Mutating an antibody against a clostridial winged helix regulator

The antibody covers a patch of strands and connecting loops on its target, a winged helix family transcriptional regulator from Clostridia. The patch mixes hydrophobic side chains, charged groups and exposed backbone. All structures and binding effects here come from computation, and none has been measured.

Target sequence: MRLYVYKLVTTFLYNGVKEVNIVAENKVELGGVLVDFSARRVFVGGEEIRLMPQEFNLLMVLIKYHDCALSREKLLQLAWGYTYAGDTRTVDVHIQKLRQKLGLEKTIQTVFKLGYRLNADI

Starting antibody variable domains: VH: EVQLVESGGGLIQPGGSLRLSCAASGLTLSKYAMSWVRQAPGKGLEWVSVLYVIGGASYAGSVKGRFTISRDNSKNTLYLQMNSLRAEDTAVYYCARSSGYGQLDVWGQGTTVTVSS VL: DIQMTQSPSSLSASVGDRVTITCRASQSIGKDLNWYQQKPGKAPKLLIYAASSLHSGVPSRFSGSGSGTDFTLTISSLQPEDFATYYCQQVYDSSSKTFGPGTKVDIK

The predicted pose of the binder on its target:
């Protein structure tokens, strides 16, 4: 079980937003789960699983910060946006859906009273 | 070393039933969407059914209601229960593993089903 | 269901020829298109997945291209072992993963 190397490069300028999209390796594999970042598609054992946009965004954050425990507040900011004022329990609901839809119950770990961590080695 | 082996084909009369088996070695079936694909004599490939990883199945319209795909994880074996067989079900039946983007990258050798009076 | 067609239905070619086979879907399927090779009496073998990705162990003379509705399998220099029937398959609709009717490549 391996996490393939990927990279995404985005450049912003302060006096305006300038987005420079550089083609990079845009996929990762996690224990039989293939995530294609550019297409925003996810496959489990060759079967495409449809994720809601926020489910996919949360998954991307967990992958980007793999092996790091992230608080619900931090996950909310990173996946929903820094100005989002919603309930942190939204993170719990989406984590549950990711685990169930993708079979990642062991991979996406609850860190007691803190938040969640994606373990790239499982 | 990855291998799929079909069995259970044979000669059966119209209206009869057969159960096909697909034994896997070198792979864990429950980690992959698994398909049955058939080929009538002298004809092309026809997708028959898929069993999804996260549960559920889909069937070609021509077999829906008559065929049931299933697996037994303890035996690492896929099944196709075929009921109410018709002459047009005569074919070689292959099992195949989906991986990656849904490509069928491992195939069995096939088992022959002949439905004839 | 998404209908798949292939052209030509058959062709005759000589060793060394460049062979082009087309596959057309009845609606856009993105790049969710696979190519298989089948020889008489044998199970099919995967050649190309995701329209253009070469499966492990497949010779580099095979290539795939296209997206949307029109797809092409090309054999740059036909070899004796390439005489077979070639099938495309769409996997865009996970509930009905239809194959094309096949293209038979015969020795001239």
């Amino acid at each position: 079980m391996r996490l393939y190397v990927y990279k995404l490069v985005t450049t912003f300028l302060y006096n305006g937003v300038k987005e420079v999209n550089i083609v990079a390796e845009n996929k990762v594999e996690l224990g039989g789960v293939l995530v294609d970042f550019s297409a925003r598609r996810v496959f489990v054992g060759g079967e495409e699983i449809r994720l809601m946009p926020q489910e996919f965004n949360l998954l991307m954050v967990l992958i980007k910060y793999h092996d790091c425990a992230l608080s619900r507040e931090k996950l909310l900011q990173l996946a929903w946006g820094y100005t989002y004022a919603g309930d942190t329990r939204t993170v719990d609901v989406h984590i549950q859906k990711l685990r169930q839809k993708l079979g990642l119950e062991k991979t996406i770990q609850t860190v007691f009273k803190l938040g969640y961590r994606l373990n790239a080695d499982i | 070393e990855v291998q799929l082996v079909e069995s259970g084909g044979g000669l059966i009369q119209p209206g009869g039933s057969l159960r096909l088996s697909c034994a896997a070695s070198g792979l864990t079936l429950s980690k992959y969407a698994m398909s049955w694909v058939r080929q009538a004599p002298g004809k092309g490939l026809e997708w028959v059914s898929v069993l999804y990883v996260i549960g559920g199945a889909s069937y070609a319209g021509s077999v829906k209601g008559r065929f049931t795909i299933s697996r037994d994880n303890s035996k690492n074996t896929l099944y196709l229960q075929m009921n109410s067989l018709r002459a047009e079900d005569t074919a070689v039946y292959y099992c195949a593993r989906s991986s990656g983007y849904g490509q069928l990258d491992v195939w069995g050798q096939g088992t022959t089903v002949t439905v004839s009076s | 269901d998404i209908q798949m067609t292939q052209s030509p239905s058959s062709l005759s070619a000589s060793v060394g020829d460049r062979v082009t086979i087309t596959c057309r879907a009845s609606q856009s399927i993105g790049k969710d298109l696979n190519w298989y090779q089948q020889k008489p009496g044998k199970a099919p073998k995967l050649l190309i997945y995701a329209a253009s990705s070469l499966h492990s162990g497949v010779p580099s003379r095979f290539s795939g291209s296209g997206s949307g509705t029109d797809f092409t399998l090309t054999i740059s220099s036909l070899q004796p072992e390439d005489f077979a029937t070639y099938y495309c398959q769409q996997v865009y609709d996970s509930s009905s993963k239809t194959f094309g009717p096949g293209t038979k490549v015969d020795i001239k």

Numbering runs sequentially along each chain. Antibody residues are labelled heavy or light, and all others belong to the target. Each design is made from, and compared with, the best so far, called the parent.

We begin with heavy Y101H and light D32W. Heavy Tyr101, in CDR-H3, lies against the target's Leu34, Asp36 and Phe43 and hydrogen-bonds to Asp36, while light Asp32, in CDR-L1, forms a salt bridge with Arg41. The pair is predicted to hurt binding badly. No reliable pose emerges, perhaps because histidine has less reach and tryptophan lacks the negative charge.

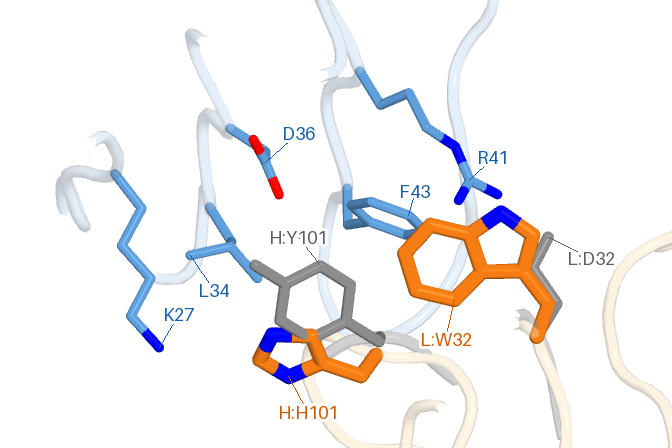
Heavy Y101H and light D32W overlaid on the parent's pose, with old side chains gray, new ones orange, and target residues, including Asp36, Arg41 and Phe43, blue. Each close-up shows one of several predicted models, with close polar atoms joined by dashes; a bond that most other predictions lack is treated as absent in the text.

Heavy Y52S replaces a CDR-H2 ring that rests on the target's Glu47. In terms of predicted binding, it improves on the parent and takes its place. Serine only grazes Glu47, so added contact cannot explain the gain. The ring may have been an awkward neighbour for the carboxylate.

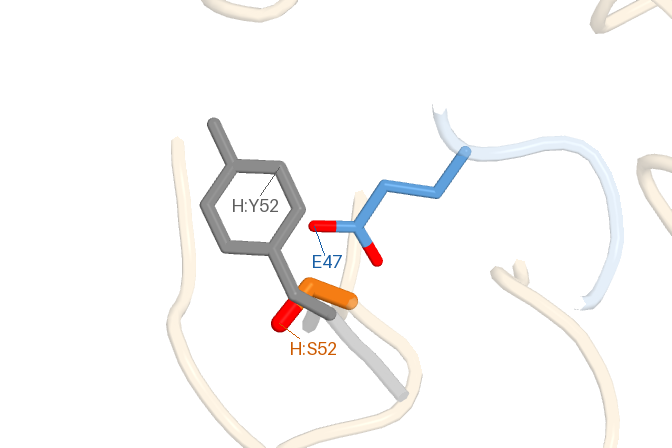
Heavy Y52S beside target Glu47.

Next come heavy A33H, S52R, S99Y and Y101D. Heavy Ala33 makes a backbone hydrogen bond with Gly45, heavy Ser52 grazes Glu47, heavy Ser99 brushes Gly45 and Gly46, and heavy Tyr101 now also touches Lys27. Against the parent, this design loses heavily on predicted affinity. Its pose is uncertain. Placing an aspartate beside the target's Asp36 is one plausible cause.

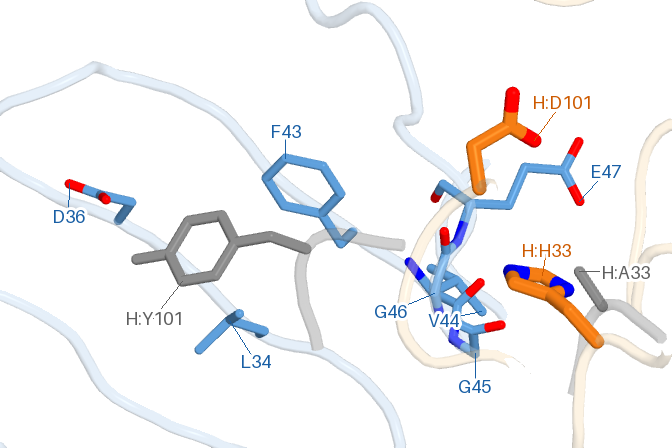
Heavy Y101D and A33H overlaid on the parent's pose near target Asp36, Phe43 and Gly45.

Heavy S98K, S99I and G100Y come with light Y49L. The heavy serines skim Gly45 and Gly46, heavy Gly100 skims Leu34, Phe43 and Gly46, and the framework residue light Tyr49 just reaches Lys27. Predicted binding goes down sharply, with no dependable pose. Enlarging three consecutive residues may crowd CDR-H3 against the target.

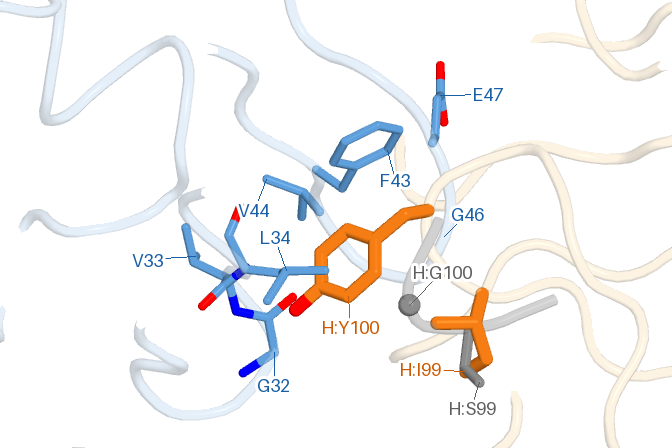
Heavy G100Y and S99I overlaid on the parent's pose near target Leu34, Phe43 and Gly46.

Heavy Y101Q changes only the tyrosine spanning Lys27, Leu34, Asp36 and Phe43. The prediction classes it as affinity-lowering. Glutamine still meets Leu34 and Phe43 and hydrogen-bonds to Lys27, and heavy Val53 gains contact with Gly45. These apparently cannot make up for losing the ring and the bond to Asp36.

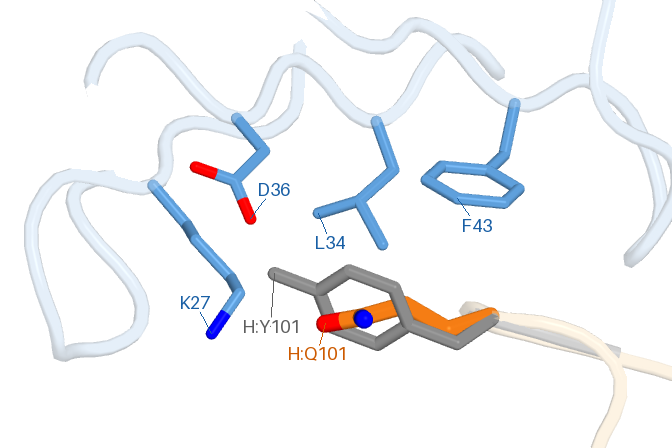
Heavy Y101Q with target Lys27, Leu34, Asp36 and Phe43.

Heavy Y101R and G102L replace that same tyrosine and a glycine that brushes Gly46. The modelled interaction is greatly weakened, and the pose is unresolved. Arginine could in principle pair with Asp36, but it may fit the hydrophobic surface poorly, or leucine may crowd the loop.

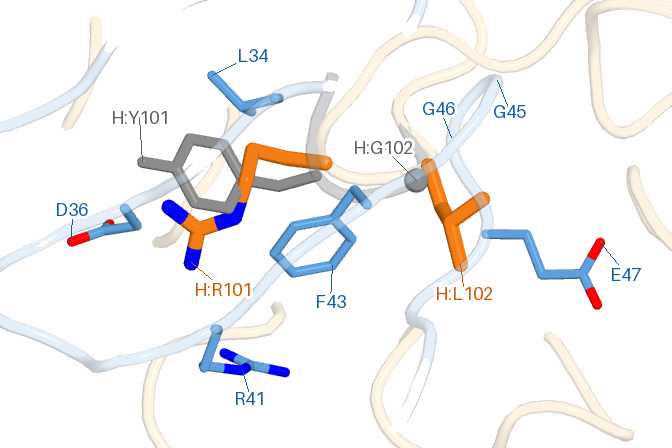
Heavy Y101R and G102L overlaid on the parent's pose near target Asp36, Phe43 and Gly46.

Now consider heavy Y101F with light D32E. The tyrosine hydrogen-bonds to Asp36, and the aspartate pairs with Arg41 while sitting near the like-charged Glu48. These mutations are predicted to hurt binding severely, leaving no trustworthy pose. Both are conservative, so the missing hydroxyl, the longer acid or both may upset a precise geometry.

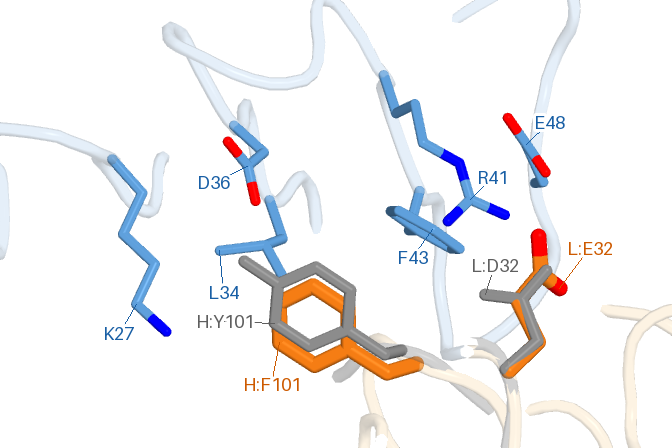
Heavy Y101F and light D32E overlaid on the parent's pose near target Asp36, Arg41 and Glu48.

Heavy S99Y and light Y49Q alter residues in faint contact with the target, the first at Gly45 and Gly46, the second at Lys27. For predicted binding, this is neither a clear gain nor a clear loss, and the parent stays. Heavy Tyr99 leans on Glu29 and hydrogen-bonds to it, while light Gln49 makes no lasting contact. The effects may be small or may cancel.

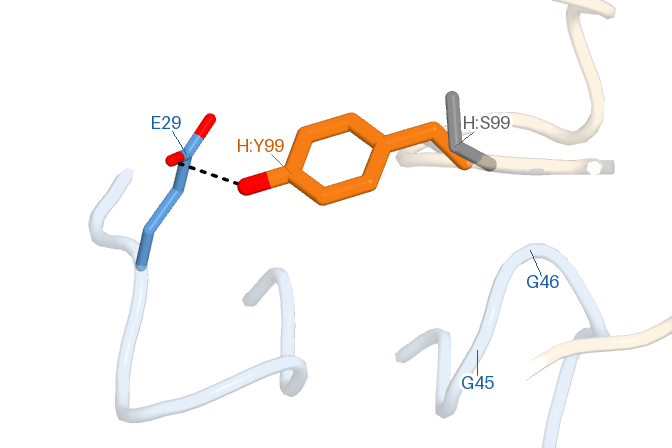
Heavy S99Y with target Glu29, Gly45 and Gly46.

Heavy Y32L, S52L and Y101F join light D32G. The old residues touch Gly45, Glu47, the patch around Asp36, and Arg41, respectively. This design falls far behind the parent on predicted affinity and has no convincing pose. Removing both the hydroxyl that meets Asp36 and the charge that meets Arg41 probably contributes.

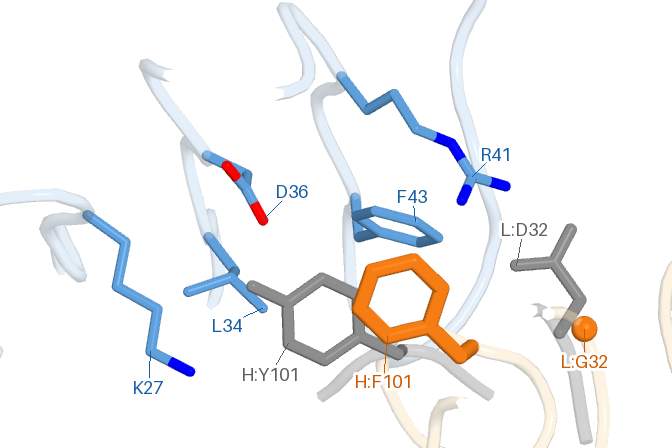
Heavy Y101F and light D32G overlaid on the parent's pose near target Asp36, Arg41 and Phe43.

Heavy Y101L puts an aliphatic side chain where tyrosine covers Leu34 and Phe43 and bonds to Asp36. Predicted binding drops steeply, and the model cannot place the antibody reliably. Because this mutation stands alone, it suggests that hydrophobicity is not enough here.

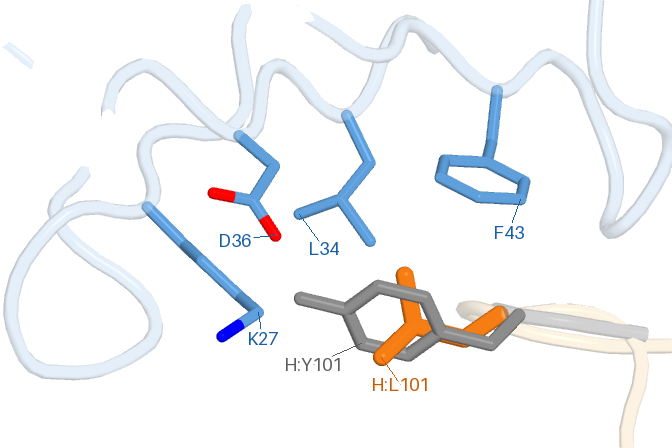
Heavy Y101L overlaid on the parent's pose near target Leu34, Asp36 and Phe43.

Heavy G55Q and S99F change a CDR-H2 glycine with no stable target contact and the serine skimming Gly45 and Gly46. The design is classed as affinity-enhancing in the prediction and becomes the parent. Heavy Gln55 hydrogen-bonds to the Glu48 backbone and rests on Ile49, while heavy Phe99 only grazes Gly46. Heavy Ile54 gains Val44 and Leu102, and Glu47 trades a hydrogen bond with the heavy Val53 backbone for one with heavy Ser52. A better-seated CDR-H2 is a likely explanation, though neither mutation is tested alone.

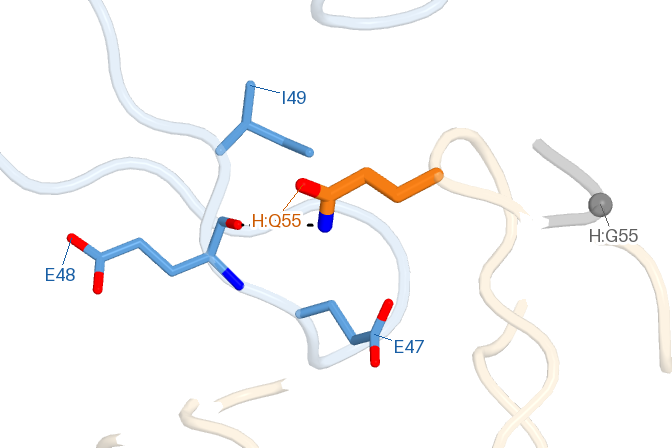
Heavy G55Q near target Glu47, Glu48 and Ile49, with the old binder overlaid on the new pose.

Heavy Y32R, Q55F, G100V and Y101H follow. Heavy Tyr32 lies on Gly45, heavy Gln55 holds Glu48 and Ile49, and heavy Gly100 and Tyr101 face Leu34 and Phe43. The computed interaction is much weakened, with no settled pose. Losing the hydrogen bonds to Glu48 and Asp36 could contribute, as could valine's bulk.

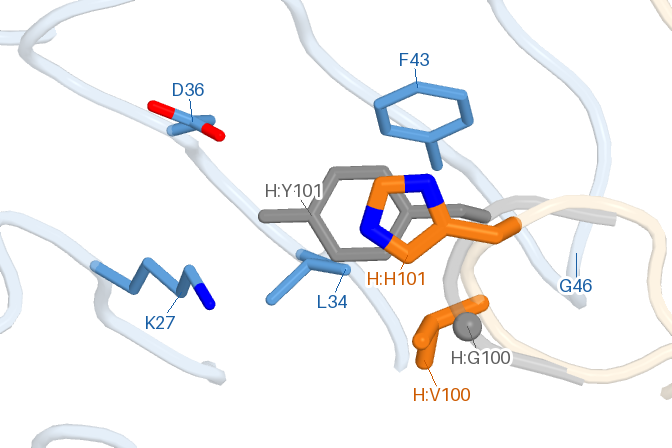
Heavy Y101H and G100V overlaid on the parent's pose near target Leu34, Asp36 and Phe43.

Take heavy M34T, S52R and L104M with light D93S. Of the old residues, only heavy Ser52 consistently touches the target, hydrogen-bonding to Glu47. The combination is predicted to help binding, and all four mutations carry forward. Heavy Arg52 lies against Glu47, light Ser93 grazes it, and light Ser94 gains a hydrogen bond to it. Heavy Thr34 and Met104 make no steady contact. Heavy Ile54 exchanges Leu102 for Ile49, and heavy Ser98 loses Gly46. Adding a positive charge and removing a negative one near Glu47 plausibly helps, but the credit cannot be divided.

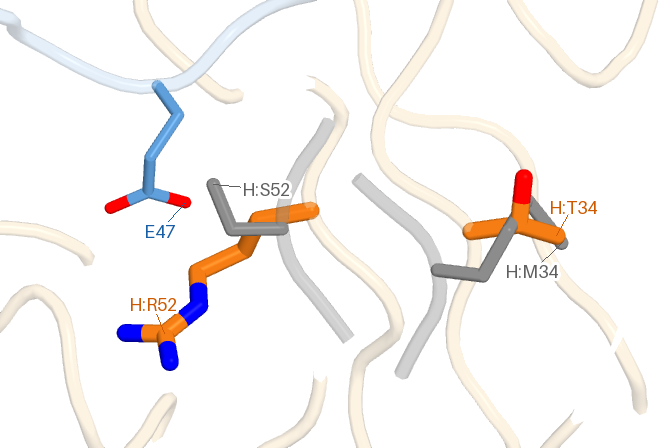
Heavy S52R and M34T, with target Glu47.

Heavy Y32R, on its own, replaces the CDR-H1 ring lying on Gly45. In predicted binding it is a step backward. Arginine merely brushes Glu29, Gly32 and Gly45, and light Ser94 loses its bond to Glu47, although heavy Gln55 regains Ile49. A flat ring probably covers exposed glycine backbone better than a flexible chain does.

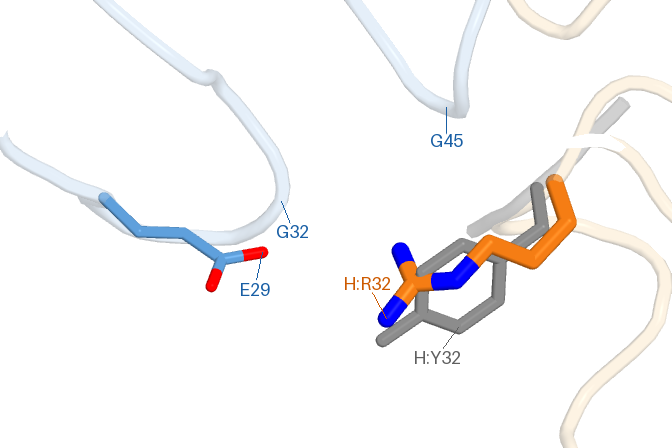
Heavy Y32R with target Glu29, Gly32 and Gly45.

Heavy K31S, I54G and G100A come with light K97R. Heavy Lys31 grazes Gly45, heavy Ile54 sits against Val44 and Ile49, heavy Gly100 skims Leu34, Phe43 and Gly46, and light Lys97 forms a salt bridge with Glu47. The design loses to the parent by a wide margin in predicted affinity, and its pose is unreliable. Deleting the isoleucine's hydrophobic contact is one suspect, and crowding at heavy position 100 is another.

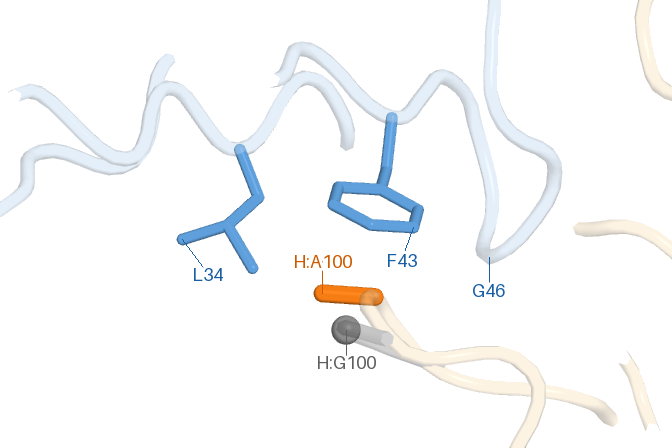
Heavy G100A overlaid on the parent's pose near target Leu34, Phe43 and Gly46.

Heavy T34M, Q55R and F99M also come with light K97R. Heavy Thr34 has no steady contact, heavy Gln55 bonds to the Glu48 backbone, heavy Phe99 now rests on Glu29, and light Lys97 pairs with Glu47. Predicted binding goes down. Heavy Arg55 forms a salt bridge and a backbone hydrogen bond with Glu47, and heavy Ile54 gains contacts with Glu47 and Leu102. However, heavy Met99 and light Arg97 only graze the target, heavy Met34 makes no lasting contact, and the hydrogen bonds from heavy Gly102 to Gly46 and light Ser94 to Glu47 disappear. The new contacts seem to be worth less than the network they replace.

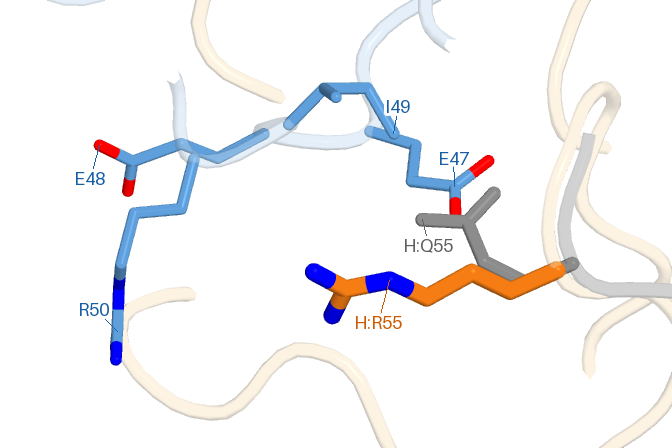
Heavy Q55R with target Glu47, Glu48, Ile49 and Arg50.

The best design overall carries heavy M34T, Y52R, G55Q, S99F and L104M with light D93S. It is predicted to bind far better than the start, and its interface is modelled with confidence.

Final sequences: VH: EVQLVESGGGLIQPGGSLRLSCAASGLTLSKYATSWVRQAPGKGLEWVSVLRVIQGASYAGSVKGRFTISRDNSKNTLYLQMNSLRAEDTAVYYCARSFGYGQMDVWGQGTTVTVSS VL: DIQMTQSPSSLSASVGDRVTITCRASQSIGKDLNWYQQKPGKAPKLLIYAASSLHSGVPSRFSGSGSGTDFTLTISSLQPEDFATYYCQQVYSSSSKTFGPGTKVDIK

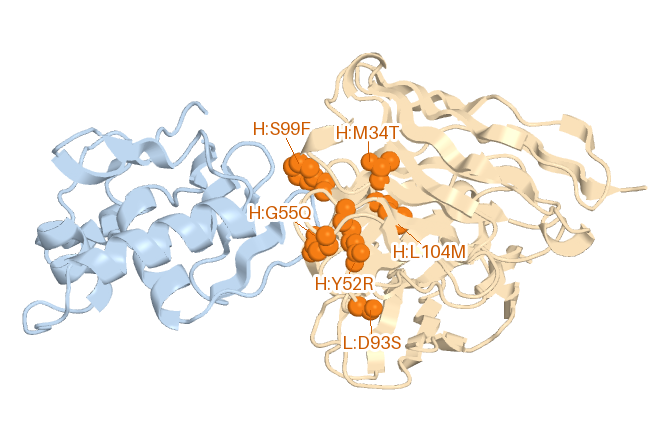
The final complex, with the target pale blue, the antibody pale orange and side chains that differ from the start shown as orange spheres.

The predictions favor tyrosine at heavy 101, with its ring over the target's Leu34 and Phe43 and its hydroxyl reaching Asp36. Every design that replaces it fares worse. They also favor tyrosine over arginine at heavy 32, against Gly45. Light Asp32 opposite Arg41 and a side-chain-free heavy Gly100 look worth keeping, although both are only changed in combinations. Backbone hydrogen bonds from heavy Ala33 and Gly102 hold the target's Gly45 and Gly46, so crowding this loop looks risky.

Along the neighbouring stretch, the favored design uses hydrophobic heavy Val53 and Ile54 against Val44 and Ile49, and polar heavy Gln55 against the Glu48 backbone. It surrounds Glu47 with positive or polar partners, namely heavy Arg52, light Ser94 and light Lys97, and it has room for an aromatic ring at heavy 99 beside Glu29. The predictions argue against tyrosine at heavy 52 and against giving up several established contacts for one new salt bridge.